# Tuning a minibinder for an AlpA family transcriptional regulator

Target, an AlpA family transcriptional regulator from Idiomarinaceae (possibly a single domain): MYQEPSPENRSEILKRYNQTERMLRSCEVLDMLAVSRTSWWRYEQANLVPPARTLGGLKYWRLSSILYFIENMPASRSESCAA

Starting binder, 94 residues: SLKEKRQIARMKKTLKDLKEMLEAAKPMLKKMKTMDEVRKFANKFRSEIDSAVLEESMLENKKIAKKLKKQAKKIKKKAEKEFKKGLKRAKKNQ

Backbone model:
């Protein structure tokens, strides 16, 4: 289950990665995570990843959402990443 | 040419991904119990195809982009048949 970061968490993670907030396109997200389009789509249907925003028929994600998601992904042993 | 071959391969991968998504959508549709669930899913699926086609069309030459759009339209037609089946199943369950 995915949870959006707080404004404070977004600011902290962007600073940690020395980044400024920007919107990512599907191809950028897939490249960053090294996942297939089909796998990402399946995760979206299961609400396991940050939801896309849409504009003009194109899908976008906030960089801070993707970075936060990356940091909070559960360990490979299927453990909950509650802390 | 080599550039054209690379662009064709990219188009084929995108189409393969869309076909895989359609096959994955079939069991998801069978689990949906209301017509509203099916309609919301169908809208998301249509948007996903449209987004993928638009994104890749911006990266291809005109001839390849036209072929991509034509082939994606066939996939959308197949998807619409599956949505109709899903709607009928959901209507019977209500």
């Amino acid at each position: 289950m995915y949870q959006e970061p707080s404004p404070e968490n977004r600011s902290e993670i962007l600073k940690r990665y020395n980044q400024t907030e920007r919107m990512l396109r599907s191809c950028e997200v897939l490249d960053m995570l090294a996942v297939s389009r089909t796998s990402w789509w399946r995760y979206e249907q299961a609400n396991l990843v940050p939801p896309a925003r849409t504009l003009g028929g194109l899908k976008y994600w906030r960089l801070s959402s993707i970075l936060y998601f990356i940091e909070n992904m559960p360990a490979s042993r299927s453990e909950s990443c509650a802390a | 040419s080599l550039k054209e071959k690379r662009q064709i391969a990219r188009m084929k991968k995108t189409l393969k991904d869309l076909k895989e998504m359609l096959e994955a959508a079939k069991p998801m549709l069978k689990k949906m119990k209301t017509m509203d669930e099916v309609r919301k899913f169908a809208n998301k699926f249509r948007s996903e195809i449209d987004s993928a086609v638009l994104e890749e069309s911006m990266l291809e030459n005109k001839k390849i982009a036209k072929k991509l759009k034509k082939q994606a339209k066939k996939i959308k037609k197949k998807a619409e048949k599956e949505f109709k089946k899903g709607l009928k199943r959901a209507k019977k369950n209500q």

The target site includes Arg37, Thr38, Trp41, Arg42, Glu44 and Gln45 in helical structure, Leu58 and Lys59 on a strand, and Arg25 and Gly57 in loops. The binder meets it with helices 1 and 2.

Every structure and binding outcome here is computed, and none is measured. Each trial mutates the template, meaning the best binder so far.

## Trial 1: Glu55 to His

How does this variant compare with the template in affinity?

Result: It is predicted to fall short. Glu55, on helix 2, only grazes the target's Arg25, Cys27 and Leu58, yet the histidine variant has no reliable pose. Losing a negative charge near Arg25 may contribute.

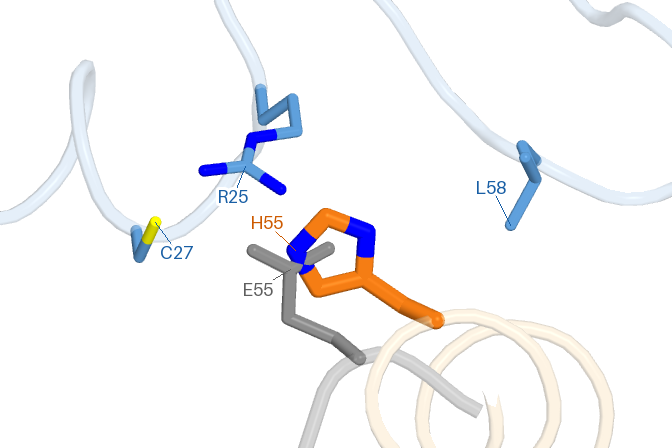
Glu55 to His near target Arg25, Cys27 and Leu58, with the old side chain gray, the new one orange and target residues blue. Throughout, dashed lines are the polar contacts of just the one model drawn; a bond that most other predictions lack is treated as absent in the text.

## Trial 2: Leu54 to Phe

Does this mutation disrupt association with the target?

Result: Yes, modelled association suffers. Leu54, on helix 2, rests against the target's Leu58, whereas the phenylalanine variant cannot be placed with confidence. A rigid ring may fit this spot less well than leucine.

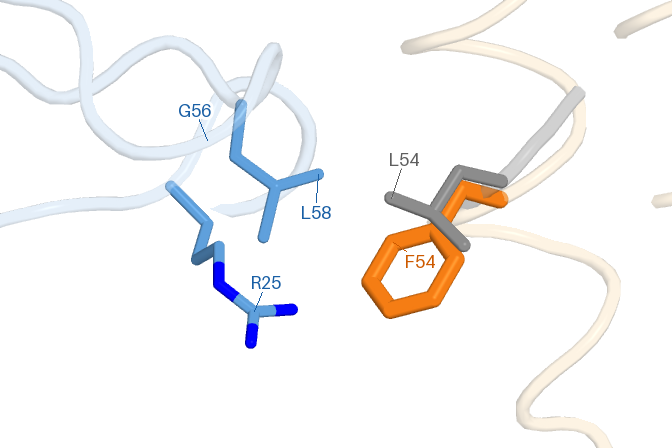
Leu54 to Phe with target Arg25, Gly56 and Leu58.

## Trial 3: Ala52 to Val

Does valine here make the binder bind better?

Result: Yes, predicted binding goes up, and Val52 enters the template. Both side chains lie against the target's Arg37 from helix 2, but valine probably covers more of the arginine's hydrocarbon stem. The binder's Glu55 also gains contact with target Arg25 and a hydrogen bond to Ser26.

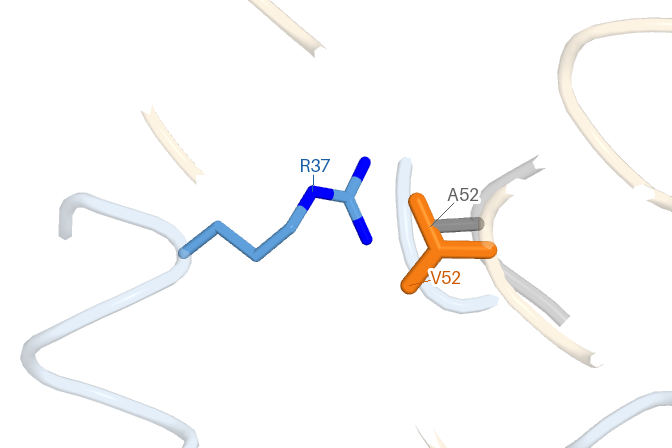
Ala52 to Val beside target Arg37.

## Trial 4: Ala24 to Val

Does this mutation tend to improve or spoil binding?

Result: It is predicted to spoil it badly. Ala24, on helix 1, touches the target's Arg42, and with valine no dependable complex emerges. The branched side chain may be hard to accommodate among this template's neighboring residues.

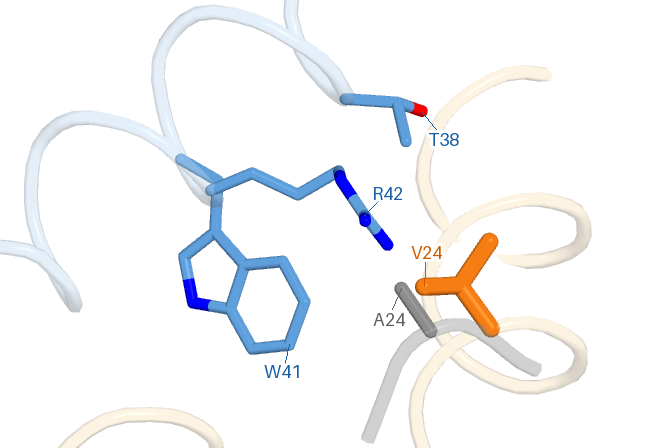
Ala24 to Val with target Thr38, Trp41 and Arg42.

## Trial 5: Pro27 to Glu

Is this variant going to bind worse?

Result: No, it is expected to bind better, so Glu27 is kept. Neither residue holds a steady target contact at this stage, and the binder's Glu55 loses its hydrogen bond to target Ser26. The contacts do not explain the gain, though removing proline may steady helix 1.

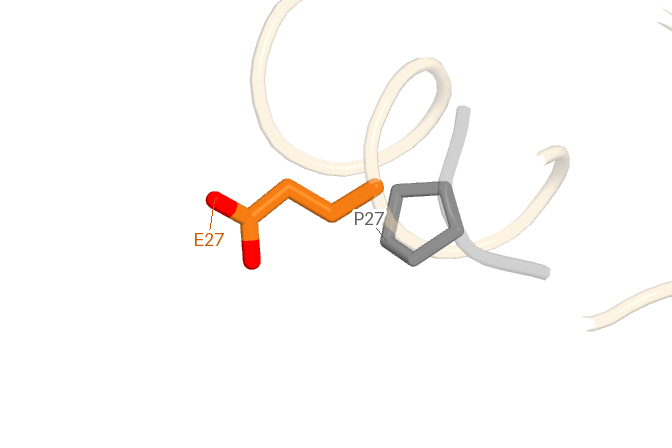
Pro27 to Glu, with no target residue close enough to draw.

## Trial 6: Glu20 to Asn and Lys44 to Ala

Say we make both mutations. Gain, loss or no real change?

Result: No real change is predicted, and the template stands. On helix 1, either residue at position 20 just brushes the target's Thr38. On helix 2, Lys44 skims target Gln45, while alanine skims Gln45 and Trp41. Such light contacts probably leave little to lose.

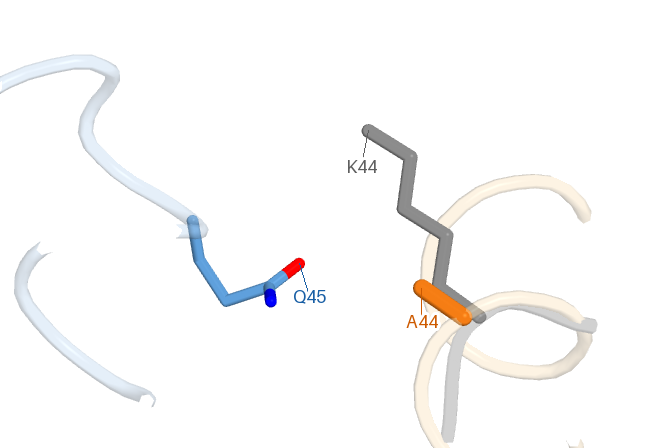
Lys44 to Ala near target Gln45.

## Trial 7: Lys12 to Glu

How does this charge reversal compare with the template in affinity?

Result: It matches the template closely in the prediction and is not kept. Neither side chain at this helix 1 position stays in touch with the target, which likely explains the indifference.

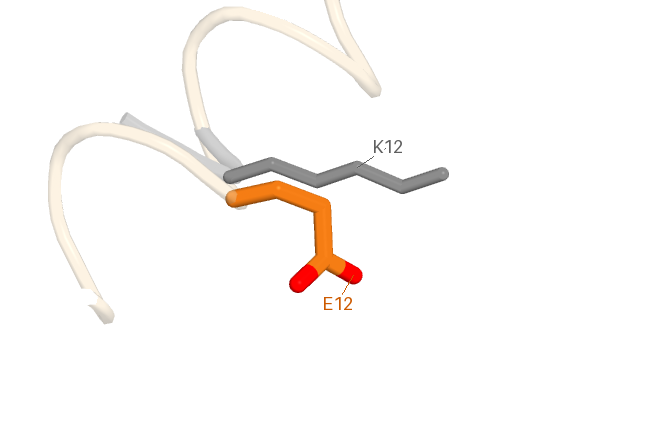
Lys12 to Glu, with no target residue within drawing range.

## Trial 8: Glu48 to Val

Does valine at this position disrupt association?

Result: Yes, predicted association is severely disrupted. Glu48, on helix 2, lies against the target's Trp41 and forms a salt bridge with Lys59, while sitting near the like-charged Glu44. Valine keeps the Trp41 contact, and the binder's Glu55 regains its bond to target Ser26, but the salt bridge disappears. That bridge seems to outweigh any relief from repulsion.

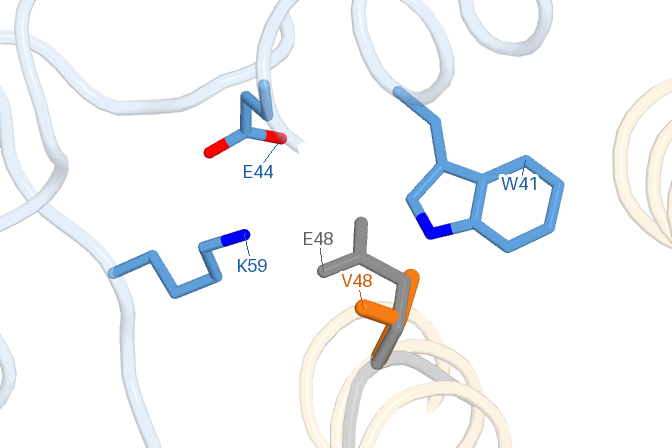
Glu48 to Val with target Trp41, Glu44 and Lys59.

## Trial 9: Glu48 to Arg

Does arginine here make the binder bind better?

Result: No, it is predicted to bind far worse. Glutamate's contacts with target Trp41 and Lys59 give way to an uncertain pose. Arginine could in principle pair with the target's Glu44, but it brings bulk and a positive charge toward Lys59, a plausible reason for the loss.

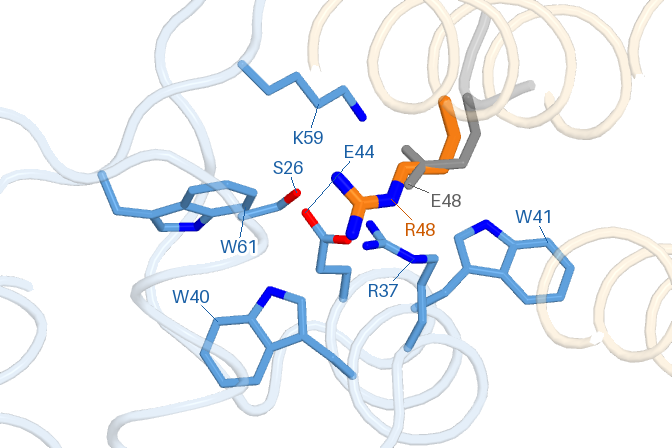
Glu48 to Arg among target residues including Trp41, Glu44 and Lys59.

## Trial 10: Asp17 to Ser and Phe41 to Leu

Does this pair tend to improve or spoil binding?

Result: It seems to do neither in the prediction, so the template stays. On helix 1, serine keeps Asp17's contact with target Arg37, drops the salt bridge and adds a backbone hydrogen bond to Thr38. On helix 2, leucine meets target Trp41 as phenylalanine does. The binder's Glu20, Ala24 and Ala25 gain contacts with target Thr38, Arg42 and Trp41 respectively, so gains and losses may cancel.

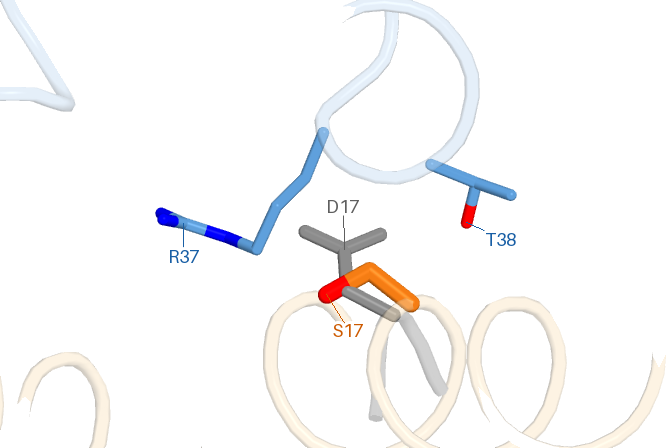
Asp17 to Ser with target Arg37 and Thr38.

## Trial 11: Glu48 to Asp

Is the aspartate variant going to bind worse?

Result: No, better binding is predicted, and Asp48 joins the template. It preserves the salt bridge to target Lys59 and the contact with Trp41, adds a hydrogen bond to Trp41, and no longer sits close to Glu44. The shorter acid appears to put its charge in a better place.

Elsewhere, the binder's Ser51 gains a hydrogen bond to the backbone of target Lys59. Binder Met28 reaches target Arg42, and binder Glu20 settles against target Thr38 as Met21 leaves it.

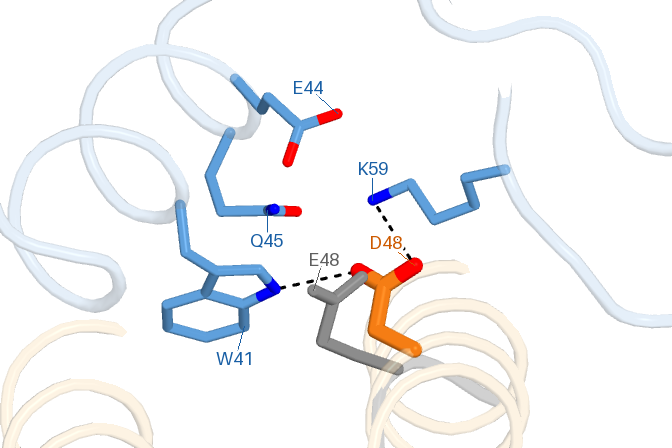
Glu48 to Asp with target Trp41, Glu44, Gln45 and Lys59.

## Trial 12: Glu20 to Gln

Say we swap this acid for its amide. Gain, loss or no real change?

Result: No real change in computed binding, so Glu20 remains. Both residues lean on the target's Thr38 and hydrogen-bond to it, suggesting that this contact needs no charge.

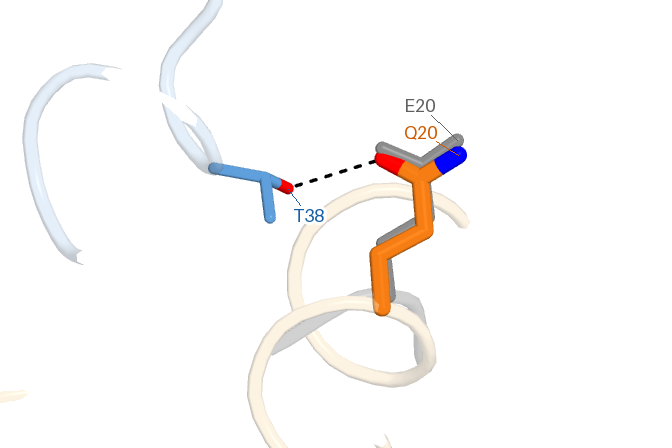
Glu20 to Gln beside target Thr38.

## Trial 13: Phe45 to Val

How does this variant's affinity compare with the template's?

Result: The two are predicted to be about level, and Phe45 stays. Valine still reaches the target's Trp41 from helix 2, so a ring seems unnecessary. Binder Asp48 gains packing against target Lys59, while binder Glu55 loses contact with target Arg25 and binder Glu56 loses its salt bridge to target Arg37.

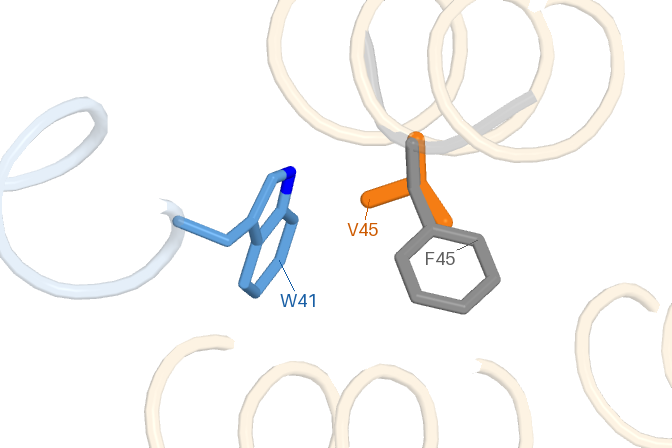
Phe45 to Val beside target Trp41.

## Trial 14: Met21 to Tyr and Met28 to Ser

Do these mutations disrupt association?

Result: Yes, modelled association is heavily disrupted. Both helix 1 methionines touch the target's Trp41, and Met28 also covers Arg42 and Gln45. The variant has no trustworthy pose. Tyrosine may crowd the interface or serine may leave a gap, but their effects cannot be separated.

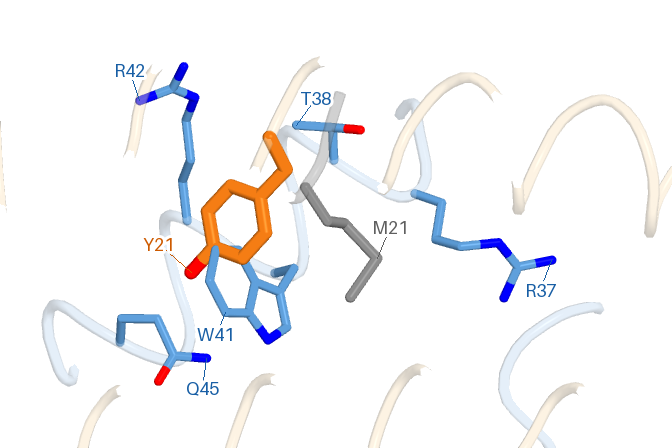
Met21 to Tyr, overlaid on the template's pose, with target Arg37, Thr38, Trp41, Arg42 and Gln45.

## Trial 15: Ala24 to Val and Met28 to Phe

Does this pair make the binder bind better?

Result: Yes, predicted binding rises, and both mutations are kept. Val24 retains alanine's contacts with target Trp41 and Arg42. Phe28 keeps methionine's contacts with Arg42 and Gln45 but trades Trp41 for Ala46. Binder Asp48 also gains packing against target Lys59.

Valine alone fares badly in trial 4, so context evidently matters. Phe28 may make room for it, but the template has also acquired Glu27 and Asp48 since then, and neither new mutation can take sole credit.

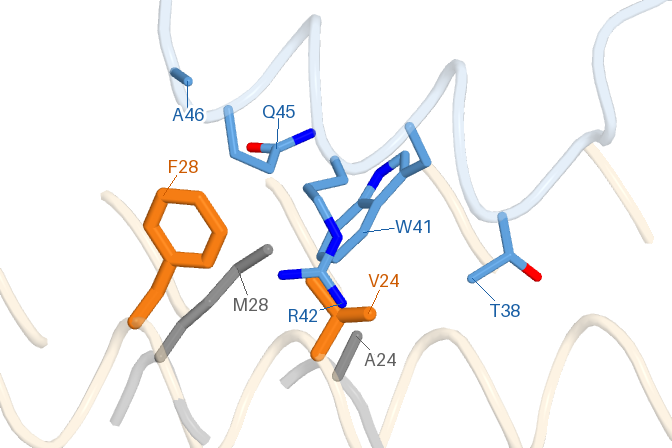
Ala24 to Val and Met28 to Phe with target Thr38, Trp41, Arg42, Gln45 and Ala46.

## Trial 16: Val24 to Ala and Asp48 to Gly

Does this combination tend to improve or spoil binding?

Result: It is predicted to spoil it severely, and the template stands. Ala24 still meets target Trp41 and Arg42, binder Phe28 gains Trp41, and binder Lys44 no longer sits close to the like-charged target Lys59. Glycine, however, gives up all of Asp48's hold on Trp41 and Lys59. Earlier trials make that the likelier cause, although this pair does not isolate it.

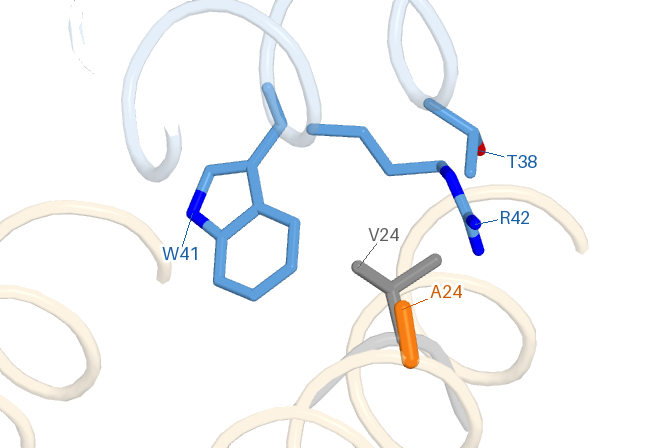
Val24 to Ala with target Thr38, Trp41 and Arg42.

## The final design

The best design comes from trial 15 and carries Val24, Glu27, Phe28, Asp48 and Val52. It is predicted to bind far better than the start, with a confidently modelled interface in which Glu27 now forms a salt bridge to target Arg42.

Final binder: SLKEKRQIARMKKTLKDLKEMLEVAKEFLKKMKTMDEVRKFANKFRSDIDSVVLEESMLENKKIAKKLKKQAKKIKKKAEKEFKKGLKRAKKNQ

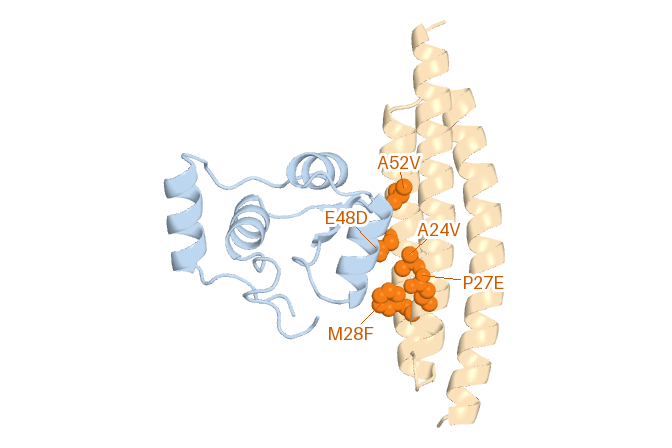
The final complex, with the target pale blue, the binder pale orange and the side chains that differ from the start as orange spheres.

## What this target wants

The predictions favor nonpolar side chains around the target's Trp41, supplied by binder positions 21, 24, 25, 41 and 45. Smaller ones appear tolerable at 41 and 45. Val24 is favored in the company of Phe28, which extends the contact across target Arg42, Gln45 and Ala46.

The clearest preference is for an acid at binder position 48, best of all aspartate, which engages both Trp41 and Lys59 on the target. Target Arg37 suits valine at binder position 52, with Asp17 and Glu56 providing salt bridges. Binder Ser51 hydrogen-bonds to the target backbone, Leu54 meets target Leu58, and glutamate is preferred over proline at binder position 27. Position 20 accepts an acid or an amide, and position 12 tolerates either charge.

The predictions argue against removing or reversing the charge at binder position 48, placing phenylalanine at 54 or histidine at 55, combining Tyr21 with Ser28, or introducing Val24 without regard to its neighbors.